# Reading an antibody interface on a DsrH/TusB family protein

One asparagine, on a strand of the target, forms hydrogen bonds with both chains of the starting antibody. The target is a DsrH/TusB family sulfur metabolism protein from Alteromonas, possibly a single domain, and the binder is an antibody Fv. All structures and outcomes here are computed predictions, and none has been measured.

Target: MLYTIRHAQLVAWQKSILEKLTSNDCVIFAEDGVYCLREKVLSGNANVYAIKQDCVSRGIDTSKAELIDYDKWVTLSTIQQHWLNL

Starting antibody: VH: QVQLVQSGAEVKKPGASVKVSCKASGYTLTDSWMNWVRQAPGQGLEWIGVIDFEEGDTWLDQKFKDRVTITVDKSTSTAYMELSSLRSEDTAVYYCARYRKNRNALRYWGQGTLVTVSS VL: EIVLTQSPATLSLSPGERATLSCRASESDYENIALNLNWFQQKPGQPPKLLIHAFGLLASGVPSRFSGSGSGTDFTLTISSLEPEDFAVYFCQQSYDYLRTFGGGTKVEIK

Predicted structure:
């Protein structure tokens, strides 16, 4: 499943979902969601990405996620059967 | 810059063991997984196993499960792969490989360690 | 376990030609092969180099003449116009949870 995080803070139920993810899952930090990367985010075995442009524009310098542009986000979206905004 | 520097080439007899080291430098390894991959002469790539540097947990390919031990030393940022009961078909270049930002892509590779098993 | 079958074993081409390399995954309970399907380039005496991850995402610093496509269990690496440095062996690789497997490789050689 593709999980997109667009908001700057995660609550307990969102963190609980992320911690249980597998390599079938993809997590993308986008827009204000990139602020979550200022602290450690547990994501299980999921593939973890962040939108490079959103990180640069917000001054987020992180090694916690693979940085991708928007066209790669579209590519990732096309290979997922189900999407969920957290 | 992440660099992976492996120990030197080894020549071993059948039945012996070999221990290959892989020292990481650059960024910290606390959220990284170190993979081991080998390649016999003129052949393809064969995954051996992986270790979580932070937790110490390991996962091995079934065919190596009884002969391979993978360990880490966090204080020296060094991973080790030990292969026991060596056979001539274990002659290969052994690579360590990791990706710091994404656990599924092997972006950083060591230079390789040639292990030759001959009688 | 997923078995990756690459074809052809050898592809003999001239610089400037289009190369098309195939990787087919065995059927399994594993539902999202594409997200975990990677491509590597290897030249003699060198370790493998990551080209593509998540079947179609170019790794940093990889030229745009490389592209990946595919769906389900069938994946393709395309080199739109071969450069001299592109003559190498190419491996597909997949990761599921903690396990990884490689395809047998396709050698792209100069004609």
């Amino acid at each position: 499943m593709l999980y997109t995080i667009r908001h700057a803070q995660l609550v307990a139920w969102q963190k609980s979902i992320l911690e249980k993810l597998t390599s079938n899952d993809c997590v993308i930090f986008a827009e204000d969601g990139v602020y979550c990367l200022r602290e450690k985010v547990l994501s299980g075995n999921a593939n973890v990405y962040a939108i490079k442009q959103d990180c640069v524009s917000r001054g987020i310098d992180t090694s916690k996620a693979e940085l991708i542009d928007y066209d790669k986000w579209v590519t990732l979206s096309t290979i997922q059967q189900h999407w969920l905004n957290l | 810059q992440v660099q992976l520097v492996q120990s030197g080439a080894e020549v071993k007899k059948p039945g012996a063991s070999v221990k290959v080291s892989c020292k990481a430098s650059g960024y910290t390894l606390t959220d990284s997984w170190m993979n081991w991959v080998r390649q016999a002469p003129g052949q393809g790539l064969e995954w051996i196993g992986v270790i979580d540097f932070e937790e110490g947990d390991t996962w091995l390919d079934q065919k190596f499960k009884d002969r391979v031990t993978i360990t880490v030393d966090k204080s020296t940022s060094t991973a080790y792969m030990e292969l026991s009961s060596l056979r001539s078909e274990d002659t290969a270049v052994y690579y360590c490989a990791r990706y710091r930002k994404n656990r599924n892509a092997l972006r950083y590779w060591g230079q390789g360690t040639l292990v030759t098993v001959s009688s | 376990e997923i078995v990756l079958t690459q074809s052809p074993a050898t592809l003999s081409l001239s610089p400037g030609e289009r190369a098309t390399l195939s990787c087919r995954a065995s059927e399994s309970d594993y539902e999202n092969i594409a997200l975990n399907l990677n491509w590597f380039q290897q030249k003699p005496g060198q370790p493998p180099k990551l080209l593509i991850h998540a079947f179609g995402l170019l790794a940093s610093g990889v030229p745009s003449r490389f592209s990946g496509s595919g769906s389900g269990t069938d994946f393709t690496l395309t080199i739109s116009s071969l450069e001299p440095e592109d003559f190498a062996v190419y491996f597909c690789q997949q990761s599921y949870d903690y396990l990884r497997t490689f395809g047998g490789g396709t050698k792209v050689e100069i004609k």

Heavy-chain residues are prefixed H: and light-chain residues L:, each numbered sequentially along its chain. Unprefixed residues belong to the target. Each design is compared with its parent, the best design so far.

Initially, CDR-H3 meets G44, N47 and Y49, CDR-L1 and CDR-L3 gather around S23 and N24, and CDR-L2 lies against the helical residues K72, T75, L76 and I79.

## Design 1: H:W33→K/L:E31→N/L:F55→Q

Is the effect of these substitutions on affinity enhancing, neutral or detrimental?

Prediction: Neutral, so the parent stays.

In CDR-H1, lysine loses the faint touch of H:W33 on N45. The shorter L:N31 only grazes N24, and polar L:Q55 gives up most of the phenylalanine's packing on T75 and I79. New contacts may compensate: H:K101 meets A65, and the L:N32 backbone bonds to N24.

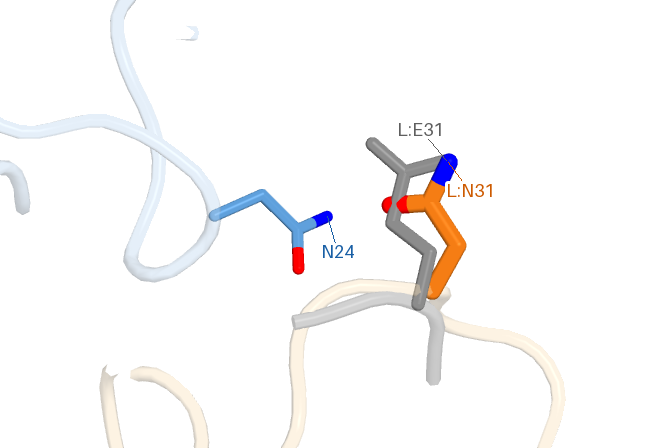
L:E31→N beside N24, with the old side chain gray, the new one orange and the target blue. Throughout, dashed lines are the polar contacts of just the one model drawn; the discussion ignores those that don't recur across predictions.

## Design 2: H:R103→S/H:A105→M/L:G56→A

How does this trio look for binding?

Prediction: Promising. Binding improves, and this becomes the parent.

In CDR-H3, serine drops the arginine's hydrogen bond to the G44 backbone, while methionine reaches E66, where alanine made no steady contact. L:A56 brushes T75, H:R100 gains packing on K64, and L:A34 leaves I79. The added packing plausibly outweighs the losses, though no substitution is tested alone.

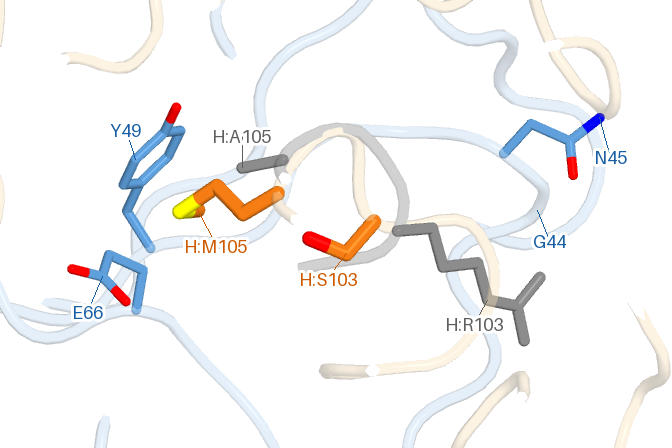
H:R103→S and H:A105→M with G44, N45, Y49 and E66.

## Design 3: H:R100→Q/L:H53→M/L:L57→Q

Up, down or flat: where does binding go?

Prediction: Sharply down.

In the parent, H:R100 packs on V48 and S63 through A65 and bonds to the K64 backbone. Framework residue L:H53 rests on Y49 and E66, and L:L57 covers K72, T75 and L76. The variant cannot be placed reliably, so its contacts are unknown. Losing arginine's reach or making the helix contact polar could each matter.

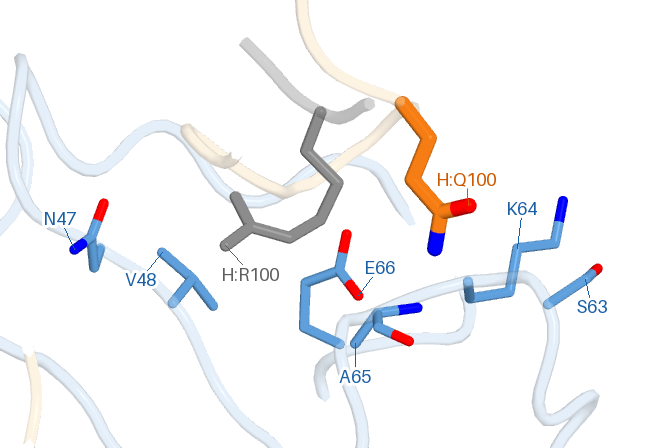
H:R100→Q with N47, V48 and S63 through E66.

## Design 4: H:R100→L/L:A56→T/L:L57→Y

Would this variant bind better or worse than the parent?

Prediction: Worse.

Again, no trustworthy pose emerges. Leucine cannot supply the side-chain hydrogen bonding of H:R100, while threonine and tyrosine add bulk where CDR-L2 meets the helix. Positions H:100 and L:57 change together in both this design and the previous one, so their effects remain entangled.

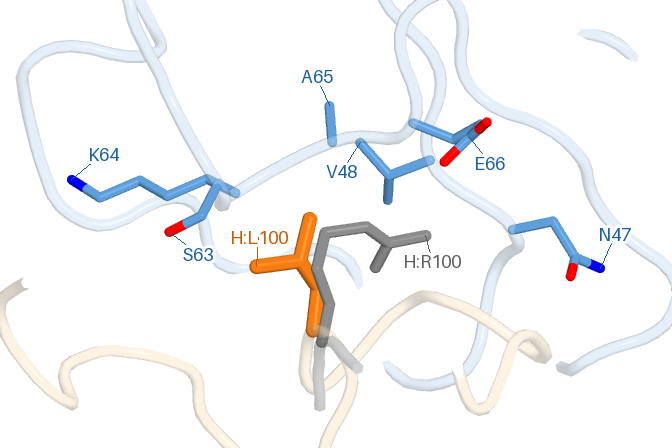
H:R100→L with N47, V48 and S63 through E66.

## Design 5: L:N36→H/L:H53→M/L:D97→T

Gain, loss or no change?

Prediction: A large loss.

The parent's L:N36 bridges the S23 backbone and N47, while L:D97 bonds to S23 and N45. Histidine and threonine alter the geometry of those polar groups, and methionine replaces the ring against Y49. A disrupted hydrogen-bond network is plausible, but the modelled pose is too uncertain to show it.

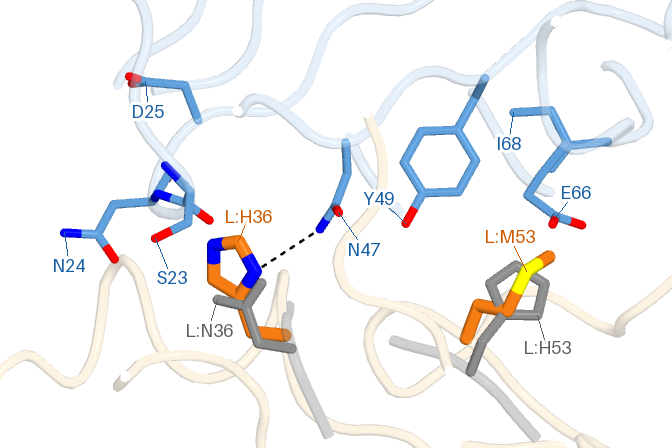
L:N36→H and L:H53→M with S23, N24, N47, Y49 and E66.

## Design 6: L:N32→S/L:F55→W/L:S95→T

Is this a better binder, a worse one or an equivalent?

Prediction: Better, and it becomes the parent.

Tryptophan spreads across T75, L76 and I79, where the parent's phenylalanine packs only on I79. L:S32 loses the bond to the N24 backbone, and L:T95 grazes S23 and N24. The pose also shifts, bonding H:N102 to the A46 backbone and the H:N104 backbone to N47. The benefit may come from this rearrangement as much as from any one side chain.

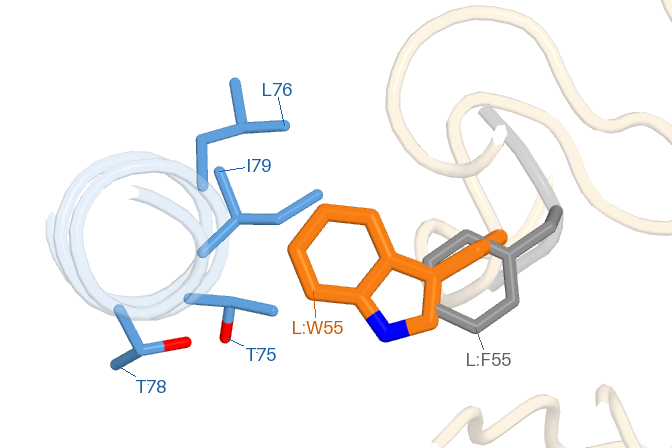
L:F55→W with T75, L76, T78 and I79.

## Design 7: L:Y30→F/L:H53→T/L:D97→Q

Do these substitutions enhance affinity, leave it alone or harm it?

Prediction: They harm it.

L:F30 packs on I79 as tyrosine does. L:T53 keeps a faint contact with Y49 but none with E66. L:Q97 retains its backbone bond to N24 while losing the side-chain bond. These small differences do not clearly explain the decline.

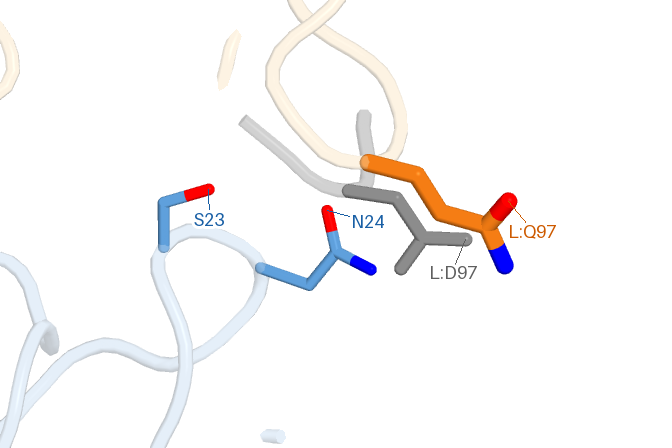
L:D97→Q with S23 and N24.

## Design 8: H:W33→T/H:N102→S/L:Y30→N/L:Y96→G

What is the outlook for binding?

Prediction: Poor; binding deteriorates.

Three aromatic rings disappear, along with their packing: H:W33 on N45, L:Y30 on I79 and L:Y96 on N24. H:S102 keeps the backbone pairing with V48 but loses asparagine's bonds to the G44 and A46 backbones. The smaller side chains probably cover too little of the site.

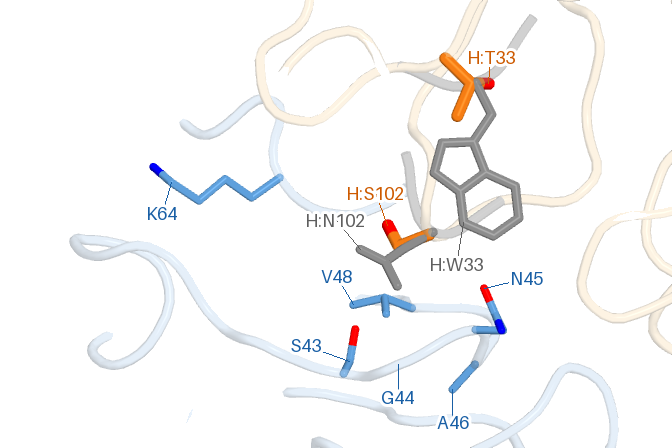
H:N102→S and H:W33→T with S43 through A46, V48 and K64.

## Design 9: H:Y99→N/H:K101→Y/L:W55→F/L:D97→N

Does binding go up, go down or stay flat?

Prediction: Up, making this the parent.

H:K101 has no steady contact, whereas tyrosine packs on K40 and bonds to the S43 and G44 backbones. Its ring and hydroxyl suit a loop offering both a long lysine chain and exposed peptide groups. H:D31 also gains a salt bridge with K40, and H:N102 trades its G44 and A46 bonds for one to the K64 backbone.

Position H:99 makes no steady contact either way. L:F55 retreats to I79, and L:N97 loses the N24 bonds, so neither the tryptophan nor the aspartate appears essential. The gains around K40 are a likely explanation.

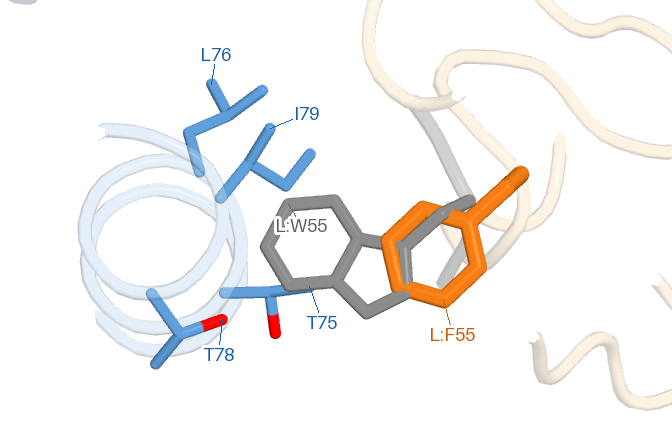
L:W55→F with T75, L76, T78 and I79.

## Design 10: H:D31→A/L:A34→P/L:L35→G/L:L57→I

Would this bind better or worse than its parent?

Prediction: Far worse.

Alanine removes the K40 salt bridge. In CDR-L1, glycine gives up leucine's packing on N24, D25 and C26, and proline only skims I79. L:I57 keeps K72 and L76 but misses T75. Contacts thin in several places, and adjacent proline and glycine may also reshape the loop.

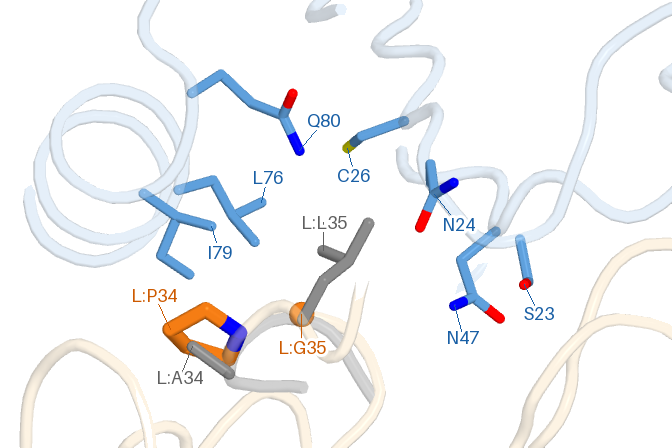
L:L35→G and L:A34→P with S23, N24, C26, N47, L76, I79 and Q80.

## Design 11: H:N102→L/L:L57→Y/L:Y98→L

Is the result a gain, a loss or no change?

Prediction: A large loss.

H:L102 packs on V48, K64 and A65, but loses both the backbone pairing with V48 and the bond to K64. L:Y57 moves to I68 and K72, leaving T75 and L76. L:L98 scarcely reaches N45, where tyrosine packs. New nonpolar contact seems a poor substitute for the original fit.

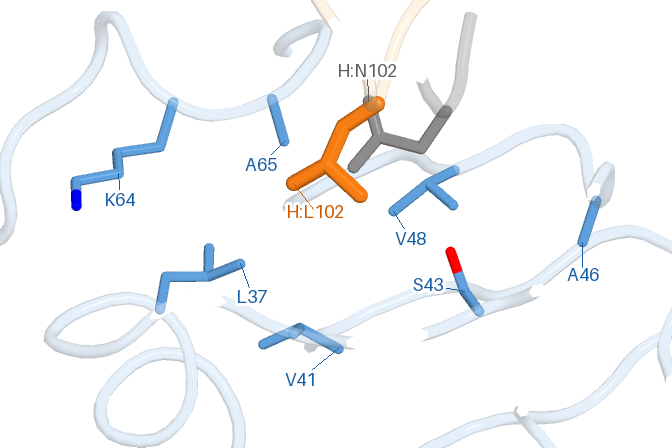
H:N102→L with V41, S43, A46, V48, K64 and A65.

## Design 12: H:R100→Q/H:R107→K/L:E31→Q

Better binder, worse binder or equivalent?

Prediction: A worse binder.

H:K107 preserves arginine's salt bridge with E66. H:Q100 still packs on S63 but loses its backbone as a bonding partner, along with the K64 contact. L:Q31 keeps only packing on Q81, whereas glutamate spans I79 through Q81 and bonds to the Q81 backbone. These losses, plus that of the H:D31 salt bridge, probably contribute.

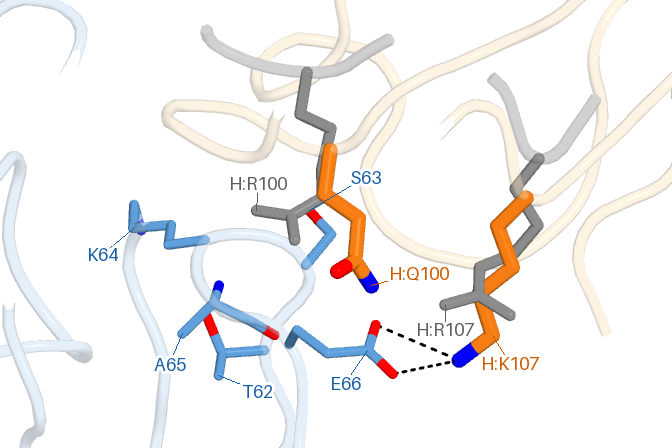
H:R100→Q and H:R107→K with T62 through E66.

## Design 13: H:Y101→K/H:M105→S/L:Y98→H

How would you classify the effect on affinity?

Prediction: Detrimental.

H:K101 only brushes N45 and A46, abandoning tyrosine's contacts with K40, S43 and G44. H:S105 falls short of E66, and L:H98 leaves N45. The K40 salt bridge also goes. The setback fits the proposed value of H:Y101 and H:M105, without separating them.

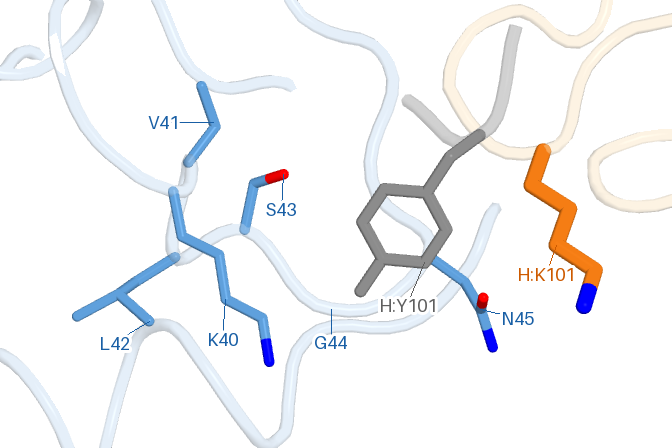
H:Y101→K with K40 through N45.

## Design 14: H:N102→T/L:A34→P/L:N97→D

How do these changes look for binding?

Prediction: Unfavorable; binding weakens.

H:T102 keeps the V48 and K64 interactions, L:P34 still packs on I79, and L:D97 adds a backbone bond to S23. The substituted positions therefore explain little. The visible losses lie elsewhere, in the H:D31 salt bridge and the packing of L:L35 on D25.

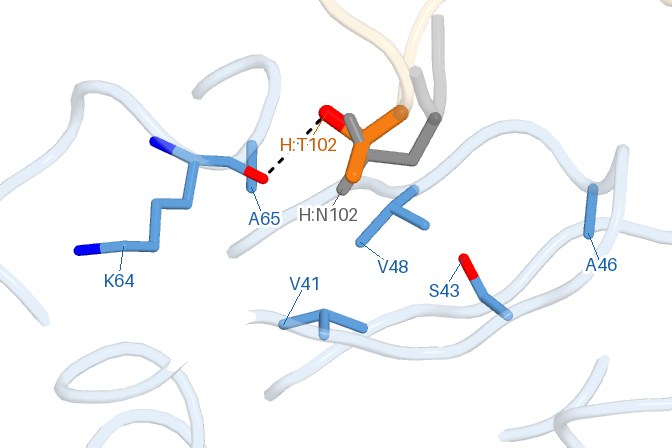
H:N102→T with V41, S43, A46, V48, K64 and A65.

## Design 15: H:Y101→E/L:L35→I/L:N36→Y

Is binding up, down or flat?

Prediction: Far down.

Despite its opposite charge, H:E101 does not pair with K40 and merely grazes G44 and N45. L:I35 keeps C26 but exchanges N24 and D25 for L76. Bulky L:Y36 bonds to the N24 backbone, abandoning the bridge between S23 and N47. New bonds from H:N102 apparently cannot compensate.

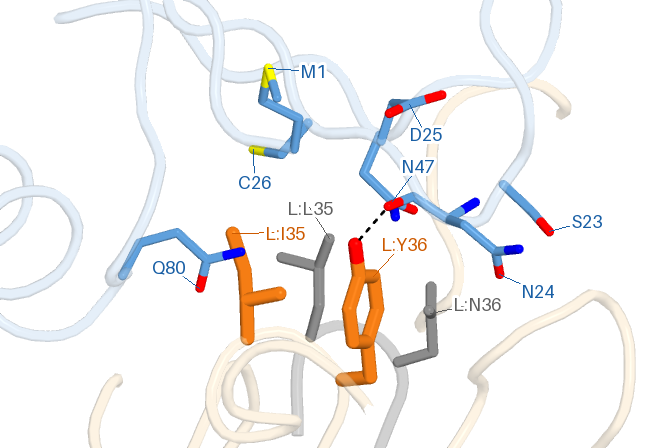
L:L35→I and L:N36→Y with S23 through C26, N47 and Q80.

## Design 16: H:R100→V/H:Y101→W/H:R107→S

Should this bind better or worse than the parent?

Prediction: Worse.

H:W101 packs on K40 and K64 but, lacking the hydroxyl, makes neither bond to S43 or G44. H:V100 keeps K64 and loses S63, while H:S107 cannot form the E66 salt bridge. The K40 bridge goes too, suggesting that packing alone does not satisfy this polar surface.

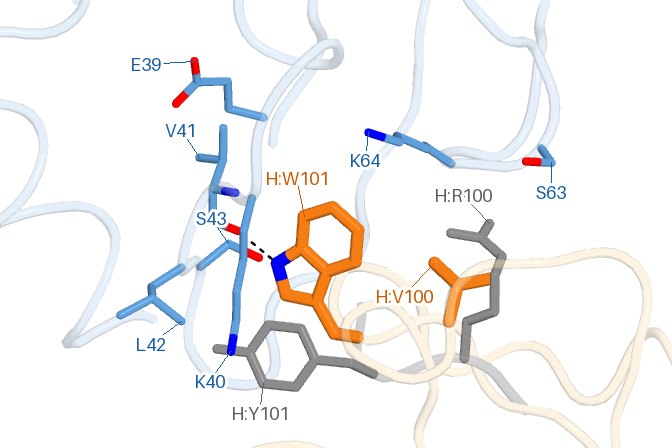
H:Y101→W and H:R100→V with E39 through S43, S63 and K64.

## Design 17: H:Y101→K/H:N102→T/L:N36→M/L:Y98→K

Do you expect a gain, a loss or no change?

Prediction: A loss.

H:T102 again preserves the local contacts, but H:K101 lets go of K40, S43 and G44. L:M36 packs on N24 and N47 without asparagine's hydrogen bonds, and L:K98 leaves N45. With the K40 salt bridge also absent, the loss of polar anchors is a reasonable explanation.

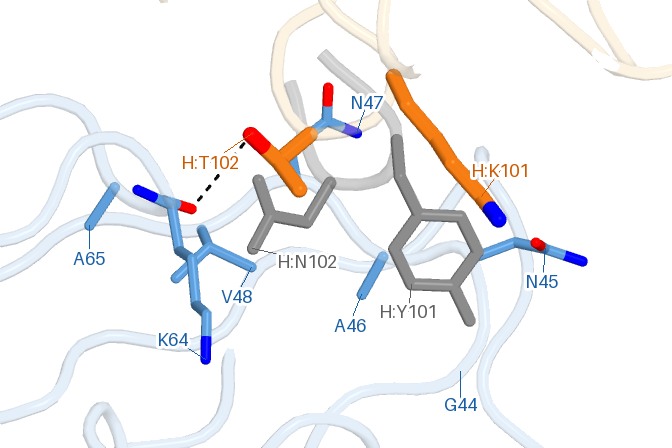
H:N102→T and H:Y101→K with G44 through V48, K64 and A65.

## What the target asks of a binder

Design 9 is the best overall. It is predicted to bind far better than the start, with moderate confidence in the modelled interface. It carries H:Y99→N/H:K101→Y/H:R103→S/H:A105→M and L:N32→S/L:G56→A/L:S95→T/L:D97→N, with L:F55 restored.

Its sequence: VH: QVQLVQSGAEVKKPGASVKVSCKASGYTLTDSWMNWVRQAPGQGLEWIGVIDFEEGDTWLDQKFKDRVTITVDKSTSTAYMELSSLRSEDTAVYYCARNRYNSNMLRYWGQGTLVTVSS VL: EIVLTQSPATLSLSPGERATLSCRASESDYESIALNLNWFQQKPGQPPKLLIHAFALLASGVPSRFSGSGSGTDFTLTISSLEPEDFAVYFCQQTYNYLRTFGGGTKVEIK

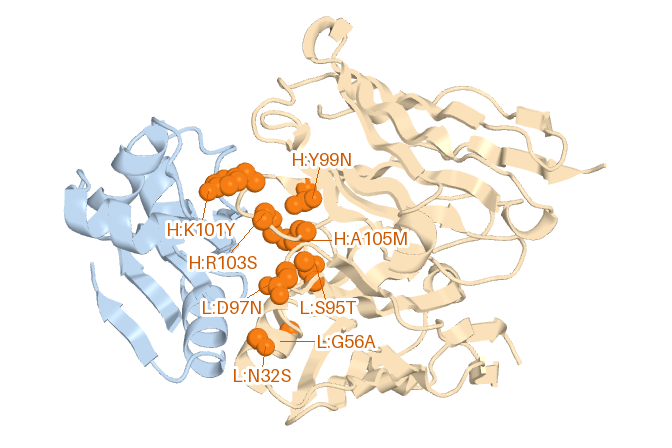
The final complex, with the target pale blue, the binder pale orange and side chains that differ from the start as orange spheres.

Because substitutions always come in groups, the case for any one position is an inference. Around K40, the predictions favor an acid at H:31 and tyrosine at H:101, which combines packing with backbone hydrogen bonds. Along S63 to E66, they favor arginine at H:100, methionine at H:105 and a positive charge at H:107. Compact polar residues suit the strand, with H:N102 pairing with V48, and H:N104 and L:N36 bonding to N47.

On the light chain, the predictions favor leucine at L:35 over N24 to C26, and at L:57 against the helix. L:A34 and L:F55 cover I79, L:E31 reaches Q81, L:H53 meets Y49, and L:Y98 rests on N45.

They disfavor trading hydrogen bonds for nonpolar bulk, replacing either leucine, or shrinking several aromatic contacts at once. They also caution against changes that look harmless locally but come with the loss of the K40 salt bridge.